# Side-chain swaps in a minibinder against an MD-2-related lipid-recognition protein

The target is an MD-2-related lipid-recognition domain-containing protein from Araneoidea.

Target sequence: MDKALCRVLLLLLVQFVLRSEAFQECDGIENGITDFSVEVLDCEYIQLCVVPVGTTLYIKTTFVPQQNLKELKGRVSSKMGVLLVPKGPSRFVCANSISKEAGHCDKTEGLIQGRTYVYIEEFPIRSQYRELQMMIRVELYTGYRPSNNNTILCYEIPLLVTSES

Starting binder sequence: SPVRRSPRFQELRALASQDPDDEANQHGLAALERFASANAGERRQIYEIVLKMARNLEREKGPTPGTRLMLEVYELLLELAAEAMQ

Predicted starting complex, target first:
Amino acid sequence: MDKALCRVLLLLLVQFVLRSEAFQECDGIENGITDFSVEVLDCEYIQLCVVPVGTTLYIKTTFVPQQNLKELKGRVSSKMGVLLVPKGPSRFVCANSISKEAGHCDKTEGLIQGRTYVYIEEFPIRSQYRELQMMIRVELYTGYRPSNNNTILCYEIPLLVTSES
Amino acid sequence: SPVRRSPRFQELRALASQDPDDEANQHGLAALERFASANAGERRQIYEIVLKMARNLEREKGPTPGTRLMLEVYELLLELAAEAMQ
């Protein structure tokens, strides 16, 4: 295949992704936080992150709680079809966030309605993901594990893992 | 689910649980658990994804214990899916 044709096909793929929302809301989840944005460091186009094996993505969720939230937890997972693999144990959101107003998130208060928080998660690109297209799922929730009833924010980011490092 | 009673299923689940920081163990365990609750169409998606991941591991890291685990998980899930169709 001609190099010029490969570049045109790649550009068309990127344009198709850009017509979609920057991230996808999770099926069957009604978000209780609607004022939020997502930034992924080292991902030029969040509509489809194209990165090689060995990259660690840093996912920043900037959001404004619509109520006070004392025990909000976060989980980052890889989603390949119906297979959902959490990156690790869930983490407390307050402990892993900064407040733009107060700097530190005070665990005694938790997350305060109307304040802006930046929550940061890591997502390492594993060897077995090579040449897979998948989703990174981010879930912010209360309770022991995410469910439709206790998930406050859920979104997914399309990811294509290349073989080139 | 009758899948969970399989001695080989229990053996692979236990093996995958021994080192939760190992990437192959994490994916093998997730595949075993999701397969046990999956319908027939979902089961096919799962073992096809496991095979792709196993091939990637083999290509990049060679015949490691992690590659072997993922291949063993693939073969078990394929076998269990075939038995369920009888």

Every structure and every effect on binding described here comes from a computed prediction, not a measurement.

## Binder helices 2 and 3 against target residues 126–130

The first mutant, M53L, is predicted to be neutral for binding. M53, on binder helix 3, rests against target M80 and Q128, and leucine keeps both while also reaching target Y129. One medium-sized hydrophobic side chain seems to serve about as well as the other. The starting design remains the parent, meaning the best design so far, from which the next mutant is made.

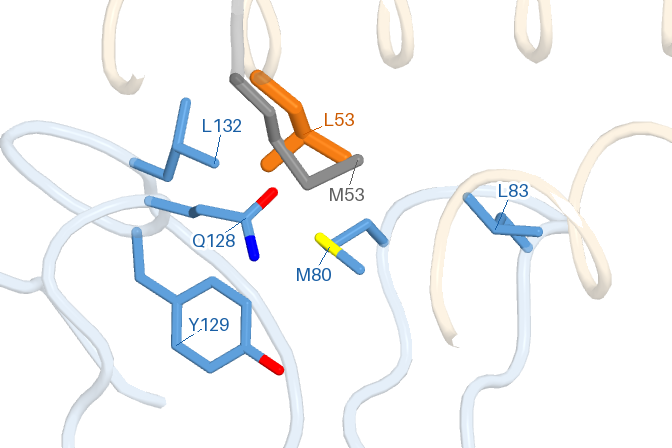
M53L with target M80, L83, Q128, Y129 and L132, showing the old side chain in gray, the new one in orange and target residues in blue. In every panel, a dashed line is a polar contact in that particular model; the text follows the consensus of the predictions, so the two can differ.

Q26N with E60G makes predicted binding much weaker. On binder helix 2, Q26 only grazes target V85 and K87, and asparagine is similarly peripheral. Binder E60, in a loop, lies against target S127 and forms a salt bridge with target R130, and glycine does neither. Binder H27 also loses its hydrogen bond to target Q128, while binder D21 gains contact with target P89. The missing salt bridge and a floppier loop are plausible causes, but the two swaps cannot be separated.

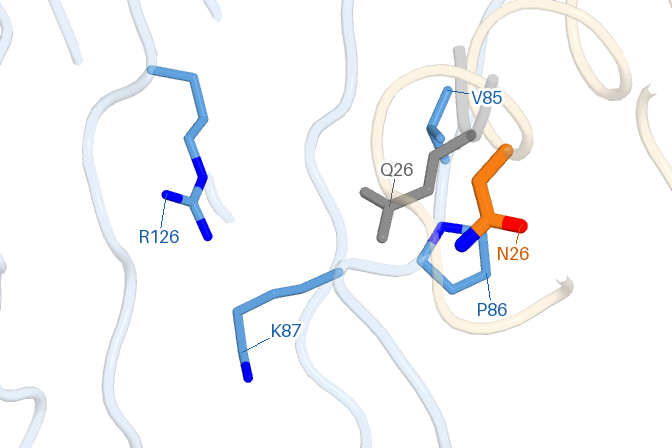
Q26N with target V85, P86, K87 and R126.

Taken together, E23K and R59W appear to disfavor binding strongly in the prediction. In the parent, E23 on binder helix 2 touches target R126, and R59 on binder helix 3 sits near the like charge of target R130. The mutant cannot be placed reliably on the target, so there are no new contacts to read. Lysine could be repelled by target R126, or tryptophan could be too bulky for its spot.

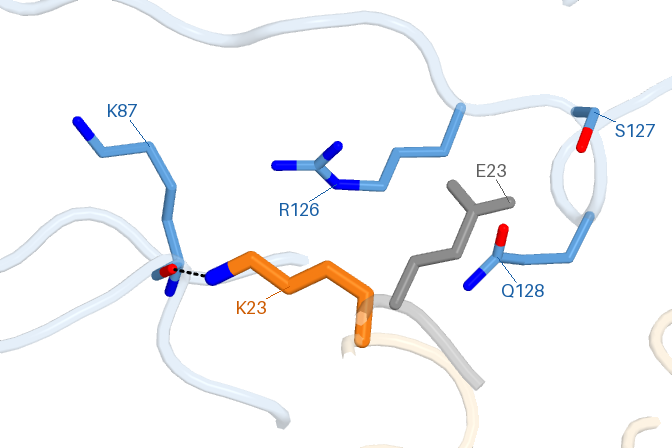
E23K with target K87, R126, S127 and Q128.

H27N with E42I is predicted to be unfavorable for binding. Binder H27 nestles against target V85, Q128 and Y129 and hydrogen-bonds to the latter two, whereas the smaller asparagine hardly reaches them. On binder helix 3, isoleucine keeps the contact that E42 makes with target V82. Gains elsewhere, including a salt bridge from binder E23 to target K87, do not make up the difference. Losing the histidine ring's packing is a reasonable explanation, though E42I may contribute.

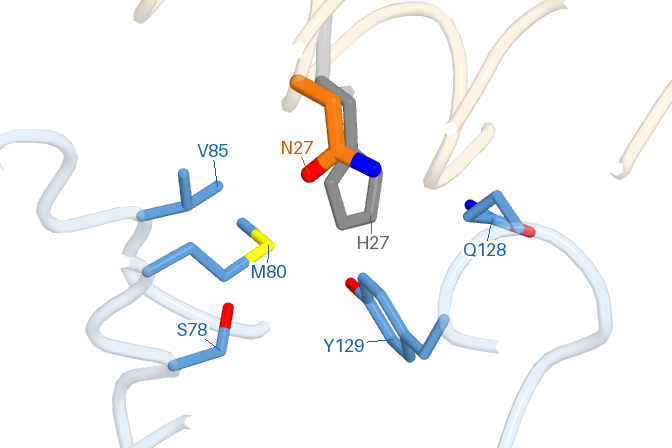
H27N with target S78, M80, V85, Q128 and Y129.

## Positions outside the main contact surface

N25D makes predicted binding essentially no different. Neither asparagine nor aspartate holds a lasting contact with the target from this spot on binder helix 2, so the added negative charge probably has little to act on. The parent is still the starting design.

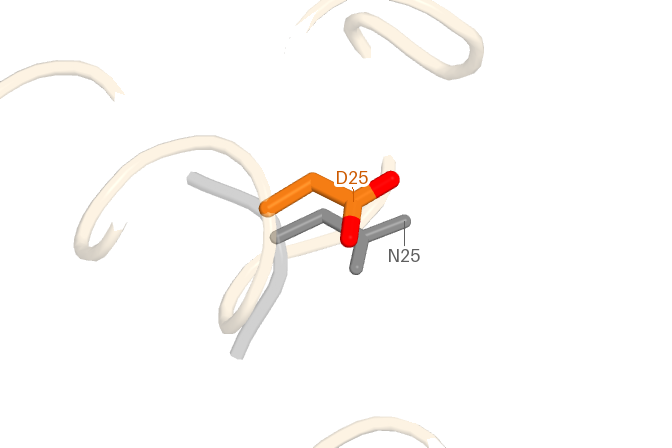
N25D, with no target residue close enough to be drawn.

As a pair, Y47F and T67E appear to favor binding in the prediction. Position 47 on binder helix 3 has no stable target contact with or without its hydroxyl. On binder helix 4, T67 has none either, and glutamate just brushes target S127.

The larger changes are elsewhere. Binder E23 shifts from target R126 to K87, binder Q26 settles on target G88, and binder R34 picks up target L83. Binder H27 gives up its hydrogen bonds to target Q128 and Y129, which suggests those bonds are dispensable. The swaps may subtly reseat the helices, but their own contacts do not explain the gain, and neither can take the credit alone. Both are carried forward in the new parent.

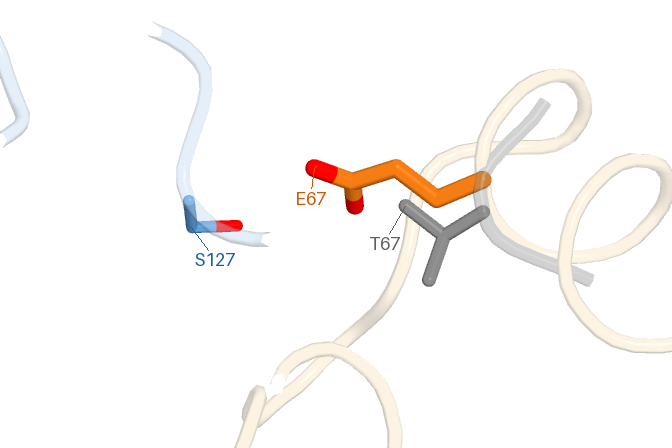
T67E with target S127, the old binder laid onto the new pose.

## Binder helix 3, from target V82 to R130

N56D is predicted to be highly unfavorable for binding. Binder N56 lies against target Q128 and R130 and hydrogen-bonds to the backbone of both. With aspartate, no dependable bound arrangement emerges. An acid near an arginine might look attractive, but aspartate lacks the amide NH2 that lets asparagine donate hydrogen bonds, and its charge would sit poorly beside backbone carbonyls. That is the likely problem, since the two side chains are almost the same shape.

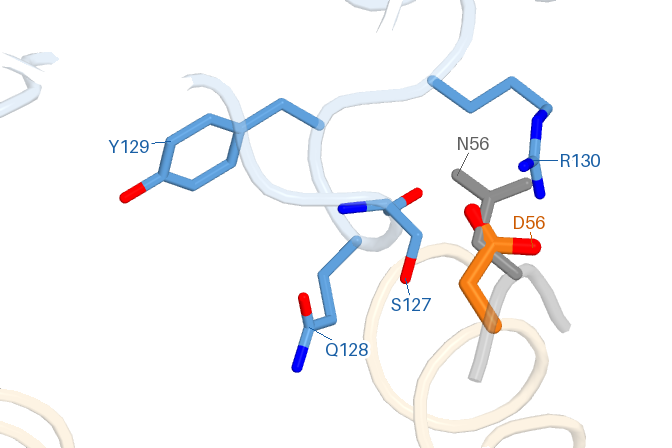
N56D with target S127, Q128, Y129 and R130.

E42K makes predicted binding much weaker. The only target contact of binder E42 is with V82, and the lysine mutant has no trustworthy placement. That nonpolar contact does not explain so large a loss. Reversing the charge might disturb the binder's own electrostatics, but this is conjecture.

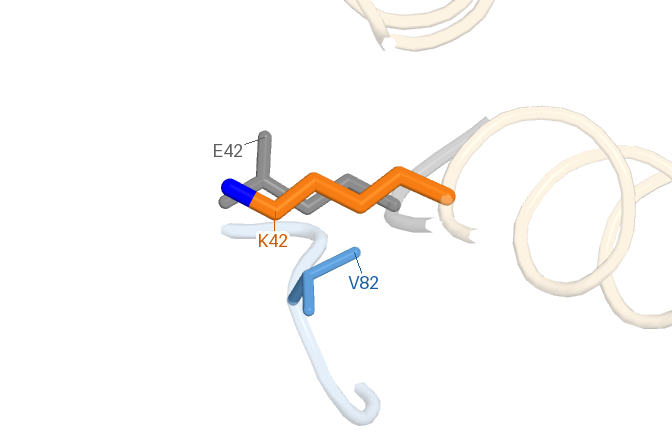
E42K with target V82.

In combination, N56L and M70T appear to disfavor binding heavily in the model. Leucine still lies against target Q128 and R130, and its backbone hydrogen-bonds to R130, but its side chain cannot replace the asparagine's bonds to the target backbone. Position 70 on binder helix 4 only skims target Q128, before and after. Binder I49 gains target L83, while binder E23 and M53 lose target K87 and Y129, respectively. Alongside N56D, this points to a need for the amide at 56, although M70T may share the blame. The parent stays Y47F/T67E.

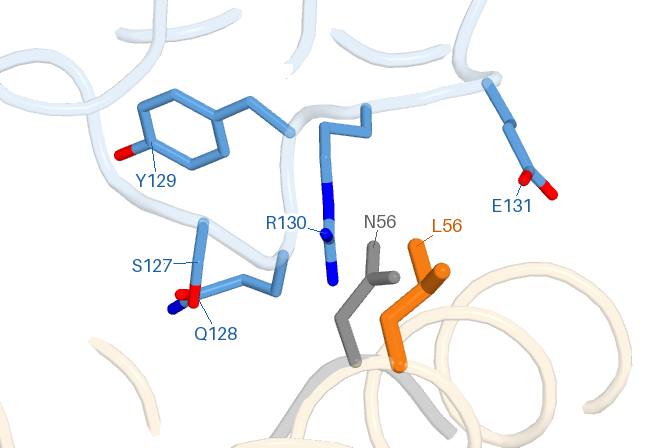
N56L with target S127, Q128, Y129, R130 and E131.

## The target's G88–P89 loop and the interface rim

Q26L is predicted to be favorable for binding. Binder Q26 rests on target G88, and leucine covers both G88 and P89. Glycine leaves the backbone accessible and proline offers a nonpolar ring, so a hydrophobic side chain probably suits this patch better than an amide does. As the only swap in this mutant, Q26L earns the credit, and it joins Y47F and T67E in the parent.

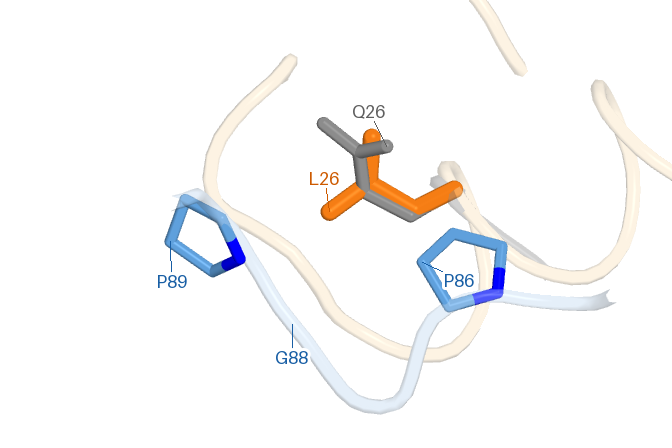
Q26L with target P86, G88 and P89.

L26H with Q45F makes modelled binding far weaker. Histidine still meets target G88 and P89, though with a more polar surface than leucine. On binder helix 3, Q45 leans on target V82, whereas phenylalanine moves over to target M80 and G81. The cost could come from a poorer match to the proline, from a bulky ring displacing the V82 contact, or from both. Touching more target residues does not guarantee a better design.

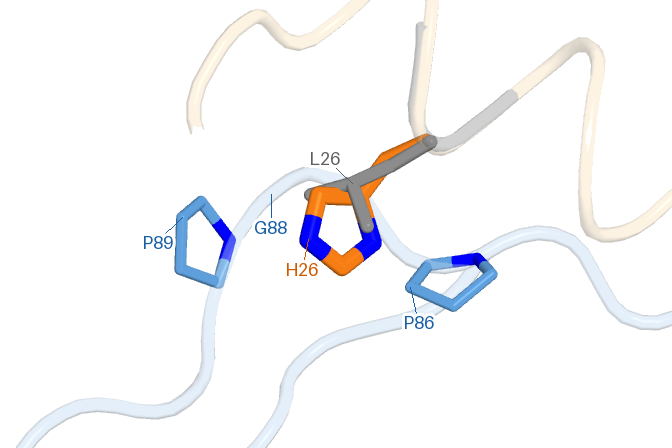
L26H with target P86, G88 and P89.

Taken on its own, Y74L appears to disfavor binding sharply in the prediction. Y74, on binder helix 4, makes only glancing contact with target Q128, yet the leucine mutant's position on the target becomes uncertain. The direct contact does not account for this. The aromatic ring may instead support the binder helices that form the interface.

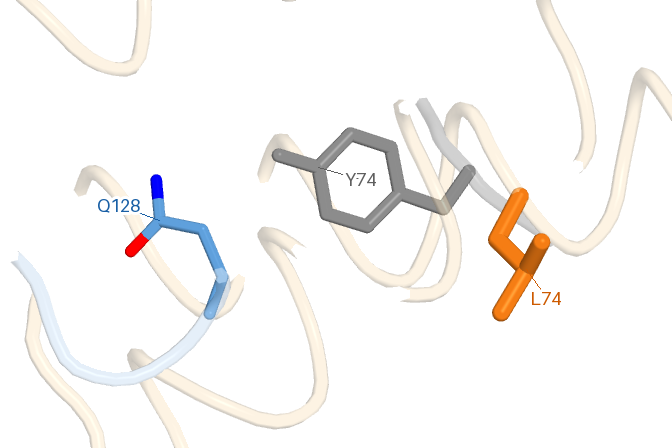
Y74L with target Q128, the mutant laid onto the parent's pose.

D21F is computed to be neutral for binding. This binder loop residue touches target P89 as either aspartate or phenylalanine. Aromatic rings often stack well on proline, but binder L26 already contacts that ring, so there may be little left to gain. The swap is not kept.

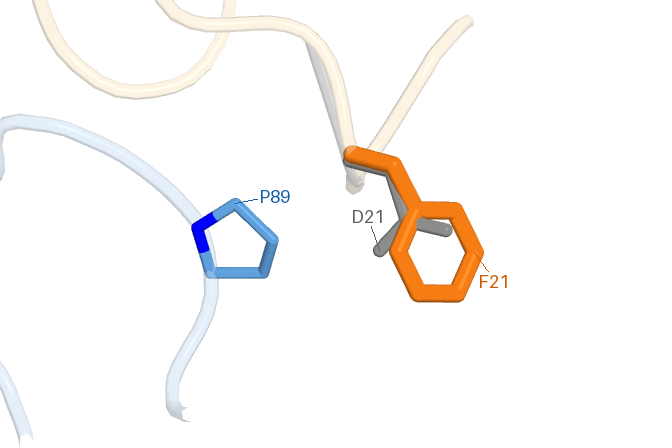
D21F with target P89.

## Charged binder residues facing target V82, R126 and R130

E42A makes predicted binding much weaker. Binder E42 sits against target V82 in the parent, and the alanine mutant yields no reliable complex. Alanine may be too short to reach the valine. Isoleucine keeps that contact, albeit in a double mutant that fares worse than an earlier parent, while lysine is long and still does badly. Reach and charge may therefore both matter here.

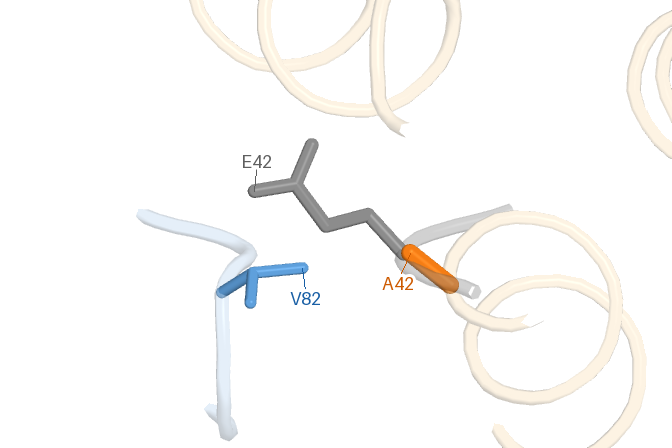
E42A with target V82, the mutant laid onto the parent's pose.

Together, E23R and R59V appear to disfavor binding strongly in the model. In this parent, binder E23 contacts target K87 and forms a salt bridge with target R126. Arginine loses both and puts a positive charge beside R126. Valine at binder position 59 removes a like-charge pairing with target R130, but also most of the packing against it. Binder H27 regains a hydrogen bond to target Y129, and binder D21 leaves target P89. Charge reversal at 23 would explain both this result and the E23K mutant, but each also replaces R59, so the cause is not isolated. The parent is unchanged.

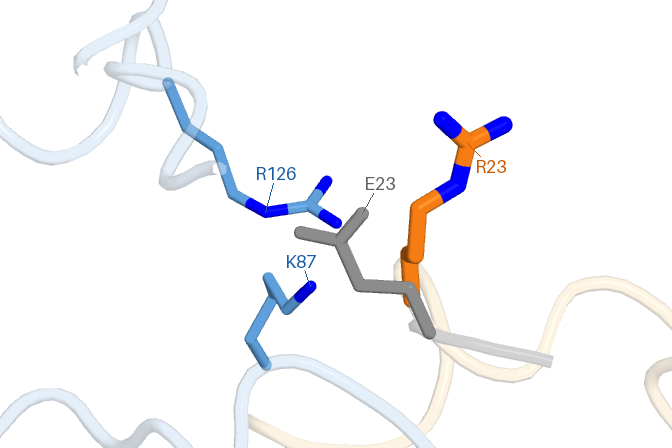
E23R with target K87 and R126.

## The whole interface

The best design overall carries Q26L, Y47F and T67E. It is predicted to bind better than the starting design, and its interface is modelled with confidence.

Final binder sequence: SPVRRSPRFQELRALASQDPDDEANLHGLAALERFASANAGERRQIFEIVLKMARNLEREKGPTPGERLMLEVYELLLELAAEAMQ

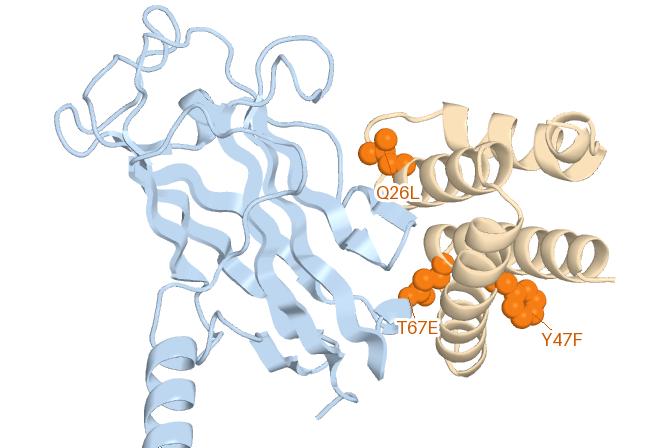
The whole final complex, with the target in pale blue, the binder in pale orange and the side chains that differ from the start as orange spheres.

The predictions favor a binder that covers the target's largely nonpolar stretch from M80 to P89. Binder I46 sits on target V82, I49 and M53 on target M80, and H27 and A30 on target V85, while binder R34 hydrogen-bonds to the target's V82 backbone. Leucine at binder position 26 extends this cover over the target's G88–P89 loop and is the one gain traced to a single swap. Binder position 53 accepts methionine or leucine, and positions 21 and 25 tolerate the swaps tried.

Along target R126 to R130, the predictions favor polar matching: an asparagine amide at binder position 56 for the target backbone, and glutamates at binder positions 23 and 60 for the two target arginines. The support for those glutamates, and for keeping binder H27, Q45 and R59, comes only from double mutants. Binder F47 and E67 are favored as a pair.

On the binder, the predictions argue against an acid at 56, a positive charge at 23, lysine or alanine in place of E42, and leucine in place of Y74. Those last two positions have little contact with the target, yet the predictions strongly favor keeping their glutamate and tyrosine.